# Nanobody mutations against a YheU family protein

The target is a YheU family protein from Gammaproteobacteria.

Target sequence: MDDSAPLHPVRVPPEALSSEALEQLIEEFVTREGTDYGGMDFPLASKTADVLNQLRSGDAIIVYDPSEQSVNIVTRRVADQILPD

Starting nanobody (VHH), numbered sequentially along the chain: QVQLQESGGGLVQAGGSLRLSCAASGTTVSRSINGWYRQAPGKERELVAGIFSNGITNYADSVKGRFTISRDNAKNTVYLQMNSLKPEDTAVYYCAVLRRGGRSSSSLKPYWGQGTQVTVSS

Modelled complex:
Amino acid sequence: MDDSAPLHPVRVPPEALSSEALEQLIEEFVTREGTDYGGMDFPLASKTADVLNQLRSGDAIIVYDPSEQSVNIVTRRVADQILPD
Amino acid sequence: QVQLQESGGGLVQAGGSLRLSCAASGTTVSRSINGWYRQAPGKERELVAGIFSNGITNYADSVKGRFTISRDNAKNTVYLQMNSLKPEDTAVYYCAVLRRGGRSSSSLKPYWGQGTQVTVSS
Repeated sequence: MDDSAPLHPVRVPPEALSSEALEQLIEEFVTREGTDYGGMDFPLASKTADVLNQLRSGDAIIVYDPSEQSVNIVTRRVADQILPD
Repeated sequence: QVQLQESGGGLVQAGGSLRLSCAASGTTVSRSINGWYRQAPGKERELVAGIFSNGITNYADSVKGRFTISRDNAKNTVYLQMNSLKPEDTAVYYCAVLRRGGRSSSSLKPYWGQGTQVTVSS
């Protein structure tokens, strides 16, 4: 039935997402991590720029998990815990 | 050997429709991340539409509401339905499959088709 392809999570390059999809993932990431930029609500555009820089530097990773049917941005630390290489 | 063959391109008047097909061999589209990209002369290749193995889709803002990516797992084929076409949609359209290079790899390797020309006249 199914071939024996592994179901482990994979890194997804940002170029595989549209800007709107990426912005949605960034918003979810910011909300999930509870990031507080100086104790005040910063505009989403500022938070977006910060996460884009983290994606560029590798401090944040886009991860697709076929078994959980999810696409998420996670920190490098979390990615190191869940990705096999 | 992963091979991708695009078809369905052509010349169409603004407001018209086209359906692009990407027949894949050497890989299973339902287990990979699939996408349609386009490149106009003098511009960089850009993502038009993507679909993950779980069915989640994403679209460039410029095509949202007009283009639909889908796949037929039985035919191992990915489609791009393009409606309400505009002259700015004129480009070479490429099918891409992103798949794992090896069983233990957490990284994806892209495979590209040859491209199919879409020309939208005003």

All structures and binding effects here come from computation rather than measurement.

## CDR2 and the flanks of CDR3

The first step, N58D in CDR2, has a favorable predicted effect on binding. N58 rests against target L17 and A21 and hydrogen bonds to the backbone of target S18. D58 keeps that bond and also engages the S18 side chain, plausibly because a carboxylate is a good acceptor for a hydroxyl. Elsewhere, binder S107 gains a bond to target R11, and binder Y59 loses its backbone bond to S18. This variant becomes the parent sequence, on which further mutations are made.

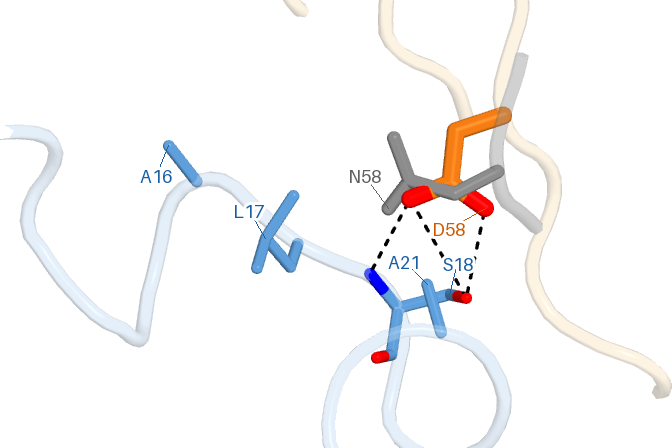
N58D beside target A16, L17, S18 and A21, with the old side chain gray, the new one orange and target residues blue. The close-ups each come from a single predicted structure, whose polar contacts are dashed; the description keeps to bonds found in a majority of the models.

R100Q with L108I, both in CDR3, is predicted to render the binder far less potent. In the parent sequence, R100 hydrogen bonds to target H8 and lies against H8 and V10, while L108 covers target V10 and V12. The variant cannot be placed reliably, and neither mutation can be blamed alone.

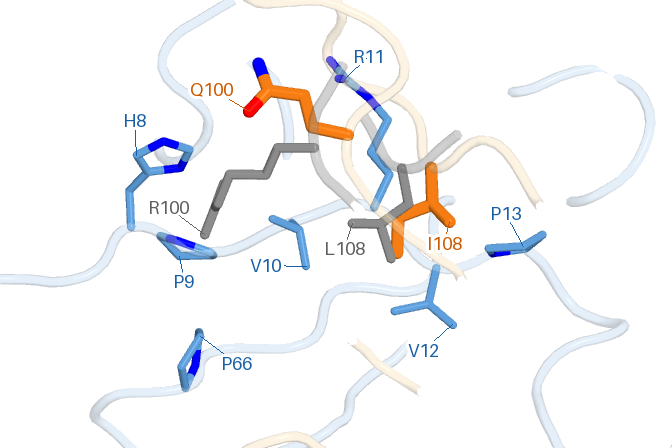
R100Q and L108I laid onto the parent pose, with target H8 through P13 and P66.

Following L98W in CDR3, the binder is expected to bind more weakly. L98 makes a nonpolar contact with target P13. Tryptophan offers a larger surface, but its placement is uncertain here, so the contacts do not explain the loss.

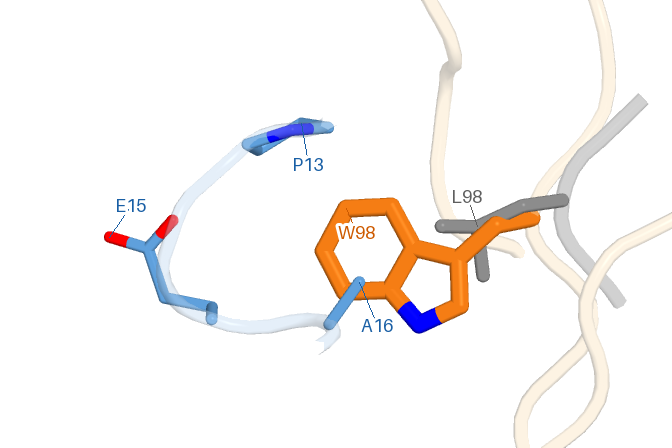
L98W beside target P13, E15 and A16.

The computed effect of S53L with D58T in CDR2 is strongly unfavorable. S53 hydrogen bonds to target Y64, and D58 to target S18. The pair removes a hydroxyl at one site and a carboxylate at the other, and no dependable binding geometry emerges.

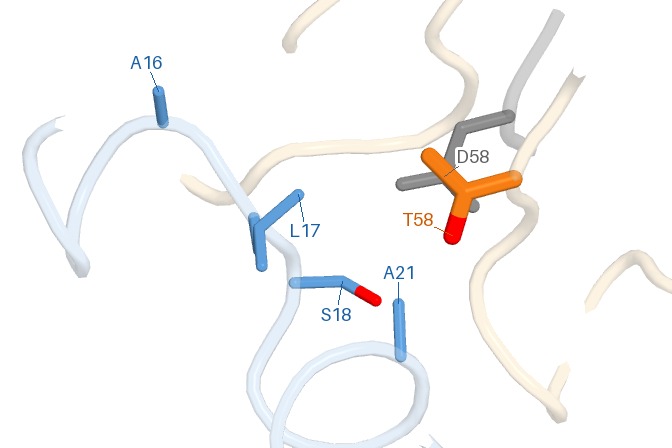
D58T beside target A16, L17, S18 and A21.

## The middle of CDR3 and the polar residues of CDR2

S104Y in CDR3 renders the binder far less potent in the prediction. S104 only grazes target H8, P84 and D85, and the tyrosine variant has no well-defined pose. Such light contacts do not account for so large a drop.

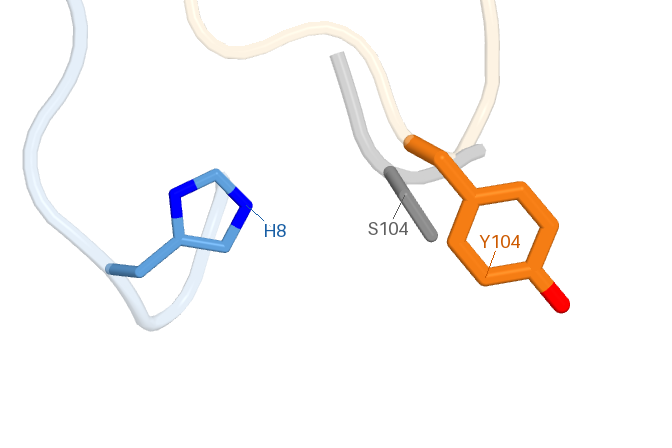
S104Y near target H8.

Following S53Y with L108I, predicted binding is much weaker. A bulky ring replaces the serine bonded to target Y64, and a β-branched side chain replaces the leucine on target V10 and V12. Either change of shape could disturb the fit, but the complex is too uncertain to tell.

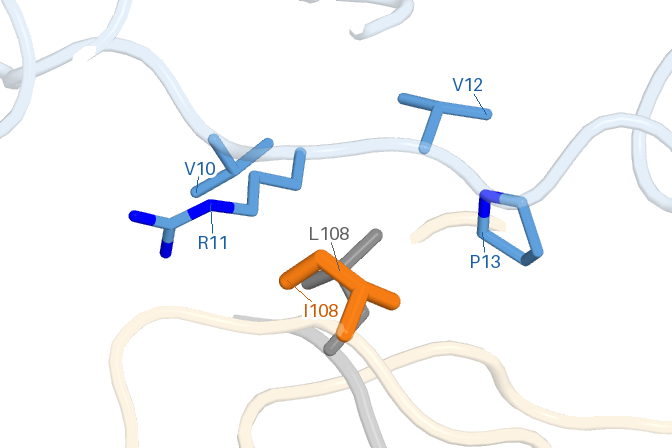
L108I laid onto the parent pose, with target V10, R11, V12 and P13.

The predicted effect of S104G is essentially null. Glycine still brushes target H8 and P84, though no longer D85, and binder D61 gains a backbone hydrogen bond to target E20. The serine hydroxyl appears to contribute little. The parent sequence keeps S104.

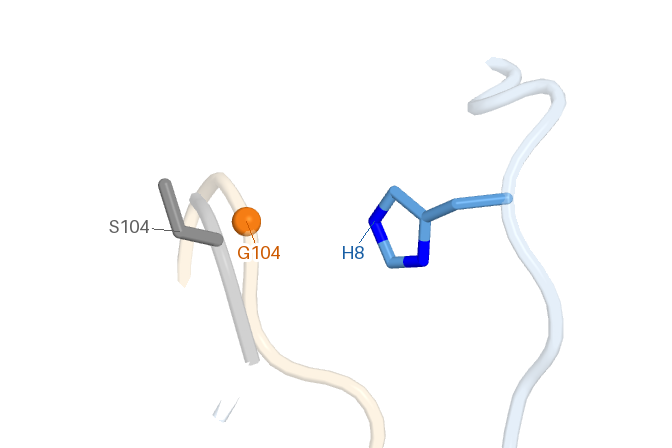
S104G near target H8.

D58E is computed to make the binder far less potent, with no trustworthy pose. Glutamate keeps the charge but adds a methylene. This suggests that the hydrogen bonds to target S18 depend on the shorter reach of aspartate, and that negative charge is not enough.

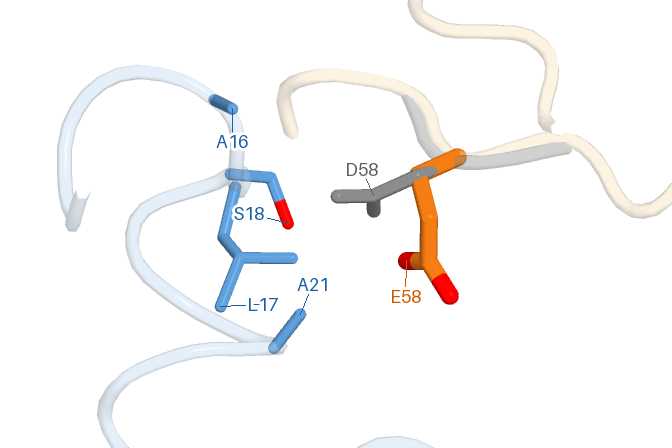
D58E laid onto the parent pose, with target A16, L17, S18 and A21.

After S53G, the binder is predicted to bind more weakly. The serine's side-chain bond to target Y64 gives way to a backbone bond, and binder R100 loses a hydrogen bond to target H8. The missing hydroxyl or a more flexible CDR2 may be responsible.

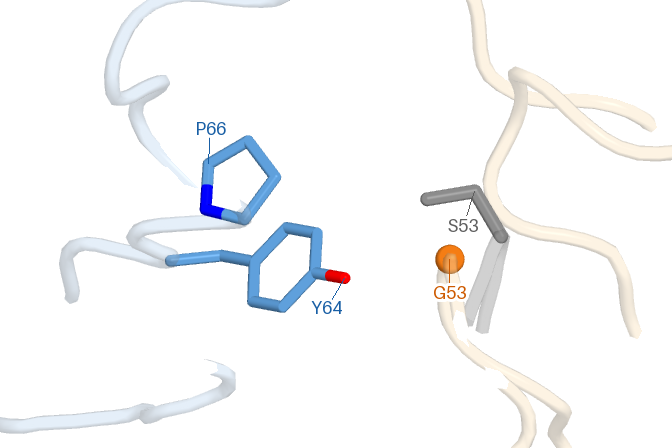
S53G beside target Y64 and P66.

## Around target Y64 and H8

N54Y with L108A has a strongly unfavorable modelled effect. N54 in CDR2 lies against target Y64 and Q69 and bonds to Y64 through its backbone. Tyrosine adds bulk there, while alanine removes most of the side chain covering target V10 and V12. The variant's placement is unresolved, as is each mutation's share of the loss.

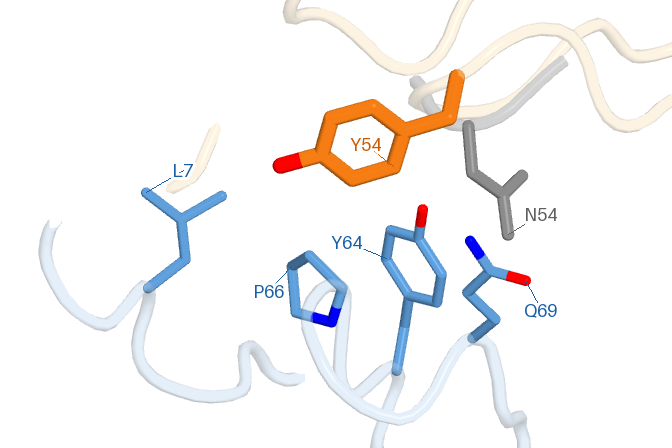
N54Y laid onto the parent pose, with target L7, Y64, P66 and Q69.

R100L with S107D is expected to leave the binder far less potent. Leucine lacks the reach and polar groups that R100 brings to target H8 and V10. Aspartate could in principle pair with target R11, the hydrogen-bond partner of S107, but there is no reliable complex to support that.

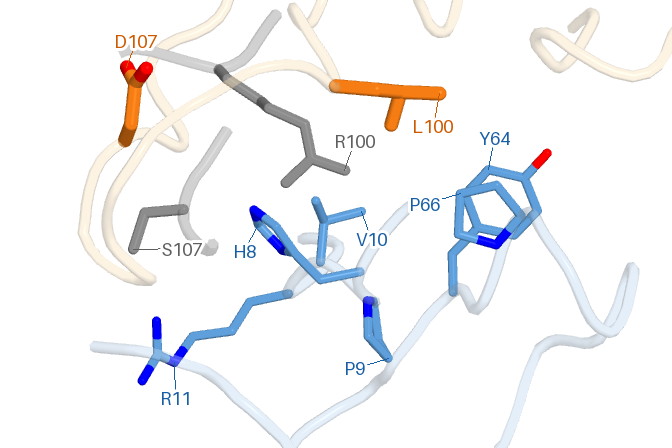
R100L and S107D laid onto the parent pose, with target H8 through R11, Y64 and P66.

Following Y59L in CDR2 and R103K in CDR3, computed binding is weaker. Y59 skims target S18, and L59 skims both S18 and E20. R103 has a glancing contact with target H8 that lysine does not maintain. These marginal contacts offer no clear explanation.

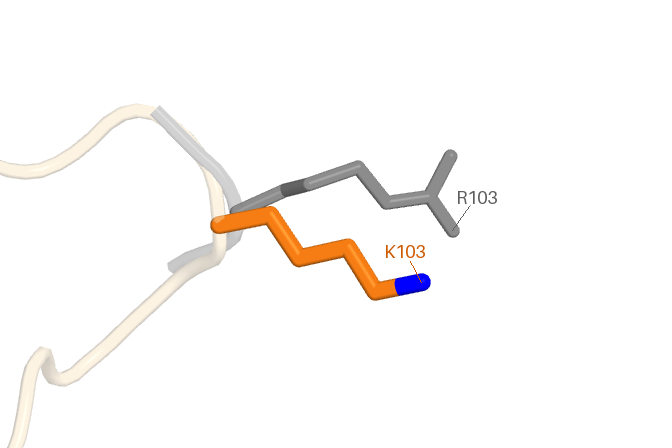
R103K, with no target residue close enough to be drawn.

The predicted effect of F52L in CDR2 is strongly unfavorable. F52 sits on a hydrophobic patch of target L17, Y64 and V71, and the leucine variant finds no convincing pose. The patch probably needs the broad, flat ring. The parent sequence still carries only N58D.

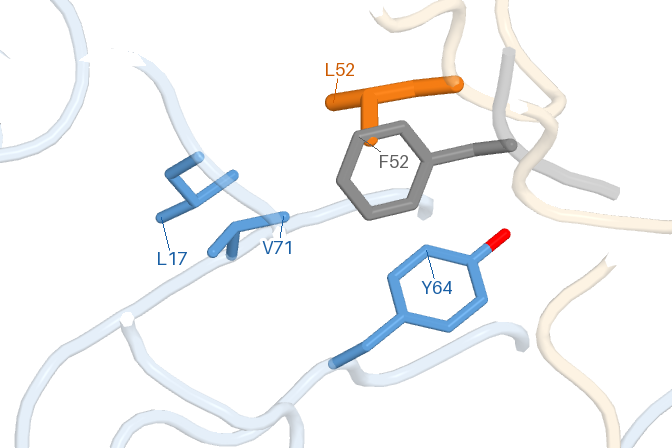
F52L beside target L17, Y64 and V71.

## CDR3 and the neighboring loops

L98W with G101L in CDR3 is predicted to render the binder far more potent. Where L98 reaches only target P13, W98 spreads across P13, E15 and A16. Position 101 has no steady target contact before or after. Binder D61 gains a backbone bond to target E20, and binder S107 loses its bond to target R11.

Since L98W alone is unfavorable on the same parent sequence, G101L makes the difference, perhaps by restricting the loop so that the indole can settle. Its effect without W98 is unknown. Both mutations are carried forward.

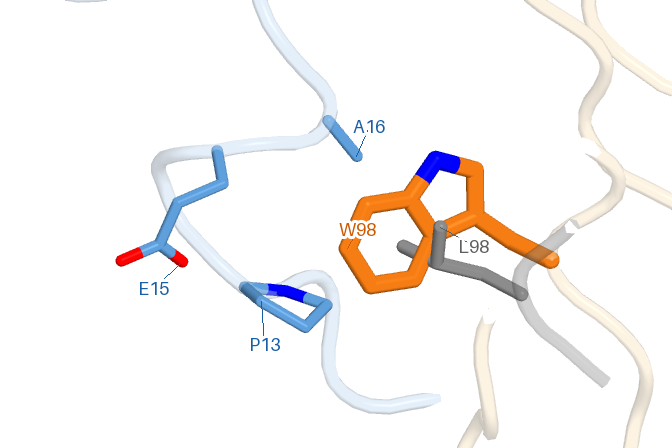
L98W, in the variant that also has G101L, beside target P13, E15 and A16.

Following N54E with S104Y, the binder is expected to bind more strongly. E54 gives up the contacts of N54 with target Y64, and Y104 only grazes target H8, P84 and D85. Binder F52 gains contact with target V12 and a backbone bond to Y64, binder S53 switches its hydrogen bonding from Y64 to target Q69, and binder R100 loses a bond to H8. The gain may come from this resettling of CDR2, though neither mutation is isolated on this background. Both join the parent sequence.

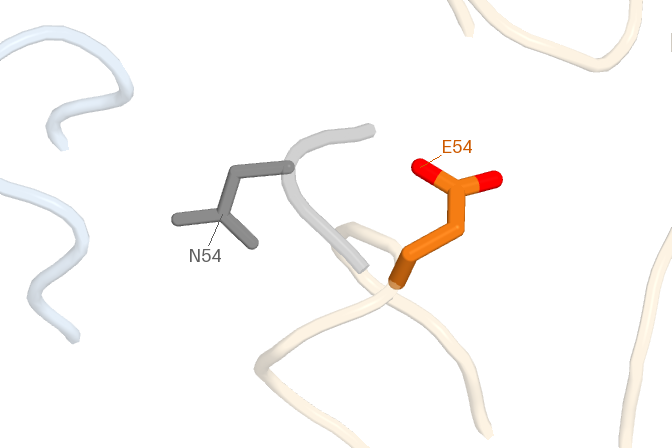
N54E with the old binder laid onto the new pose and no target residue close enough to be drawn.

The computed effect of R31N with S105T is strongly unfavorable. R31 in CDR1 bonds to the backbone of target D3 and A5 and lies against D3 and L7, while the S105 backbone in CDR3 bonds to target H8. Asparagine may be too short, or threonine may distort the loop, but the variant has no reliable pose to examine.

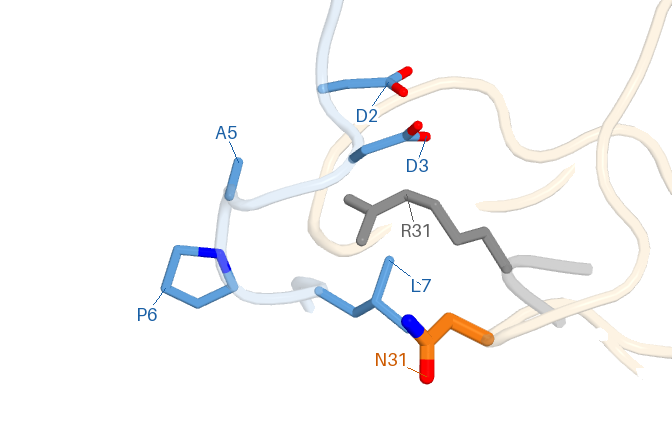
R31N laid onto the parent pose, with target D2, D3, A5, P6 and L7.

F52Y with S106Y makes the modelled binder far less potent. Y52 keeps the contacts of phenylalanine. Y106 in CDR3 keeps the backbone pairing with target R11 and the packing against L83 and P84, but loses the serine's side-chain bonds to R11 and D85. Binder R31 also lets go of target D3, and binder G102 loses its bond to target H8. The cost could lie in these lost contacts or in adding a hydroxyl at the hydrophobic patch.

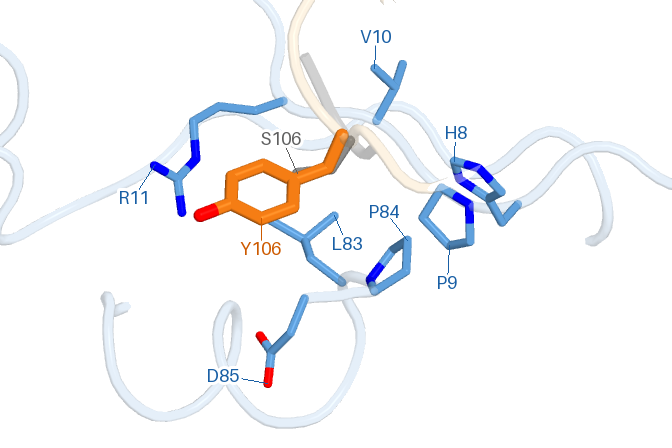
S106Y beside target H8 through R11, L83, P84 and D85.

Following F52L with G102A, predicted binding is much weaker, and the binder shifts on the target. L52 leaves target V12, L17, Y64 and V71 for F42. A102 lacks the glycine's backbone bond to target H8 and only brushes F29 and I73, while binder I33 comes off target Y64. This agrees with the result for F52L alone, although G102A may contribute.

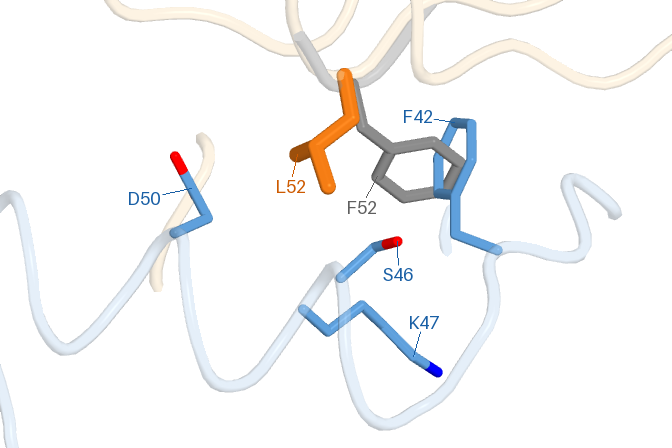
F52L with the old binder laid onto the new pose, near target F42, S46, K47 and D50.

## The whole interface

The best design carries N54E, N58D, L98W, G101L and S104Y. Its interface is modelled with confidence, and its predicted binding is far better than that of the starting nanobody.

Final sequence: QVQLQESGGGLVQAGGSLRLSCAASGTTVSRSINGWYRQAPGKERELVAGIFSEGITDYADSVKGRFTISRDNAKNTVYLQMNSLKPEDTAVYYCAVWRRLGRYSSSLKPYWGQGTQVTVSS

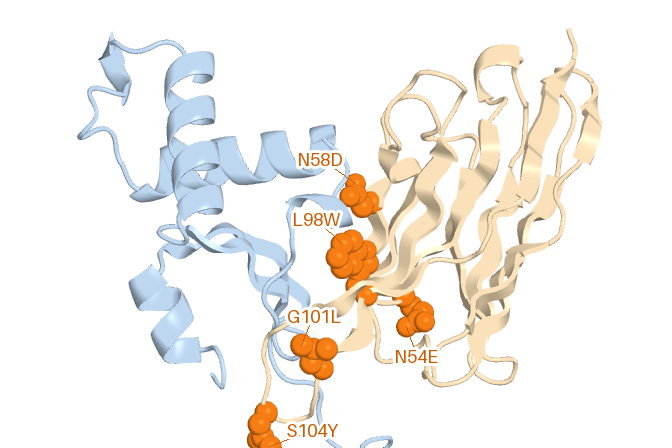
The final complex, with the target pale blue, the binder pale orange and side chains that differ from the start as orange spheres.

In CDR2, the predictions favor phenylalanine at 52 against target V12, L17, Y64 and V71, a small polar serine at 53, and a short carboxylate at 58 for target S18. In CDR3, they favor tryptophan at 98 over target P13, E15 and A16 when L101 accompanies it. Y104 is likewise conditional, appearing in an improved design only alongside E54, W98 and L101.

The predictions also favor keeping long, polar arginines at 31 and 100 along the target's N-terminal stretch, G102 and S105 for backbone bonds to target H8, the S106 hydroxyl for target R11 and D85, and nonpolar L108 on target V10, although this evidence comes only from paired mutations. The clearest changes to avoid are leucine at 52, glycine at 53 and glutamate at 58.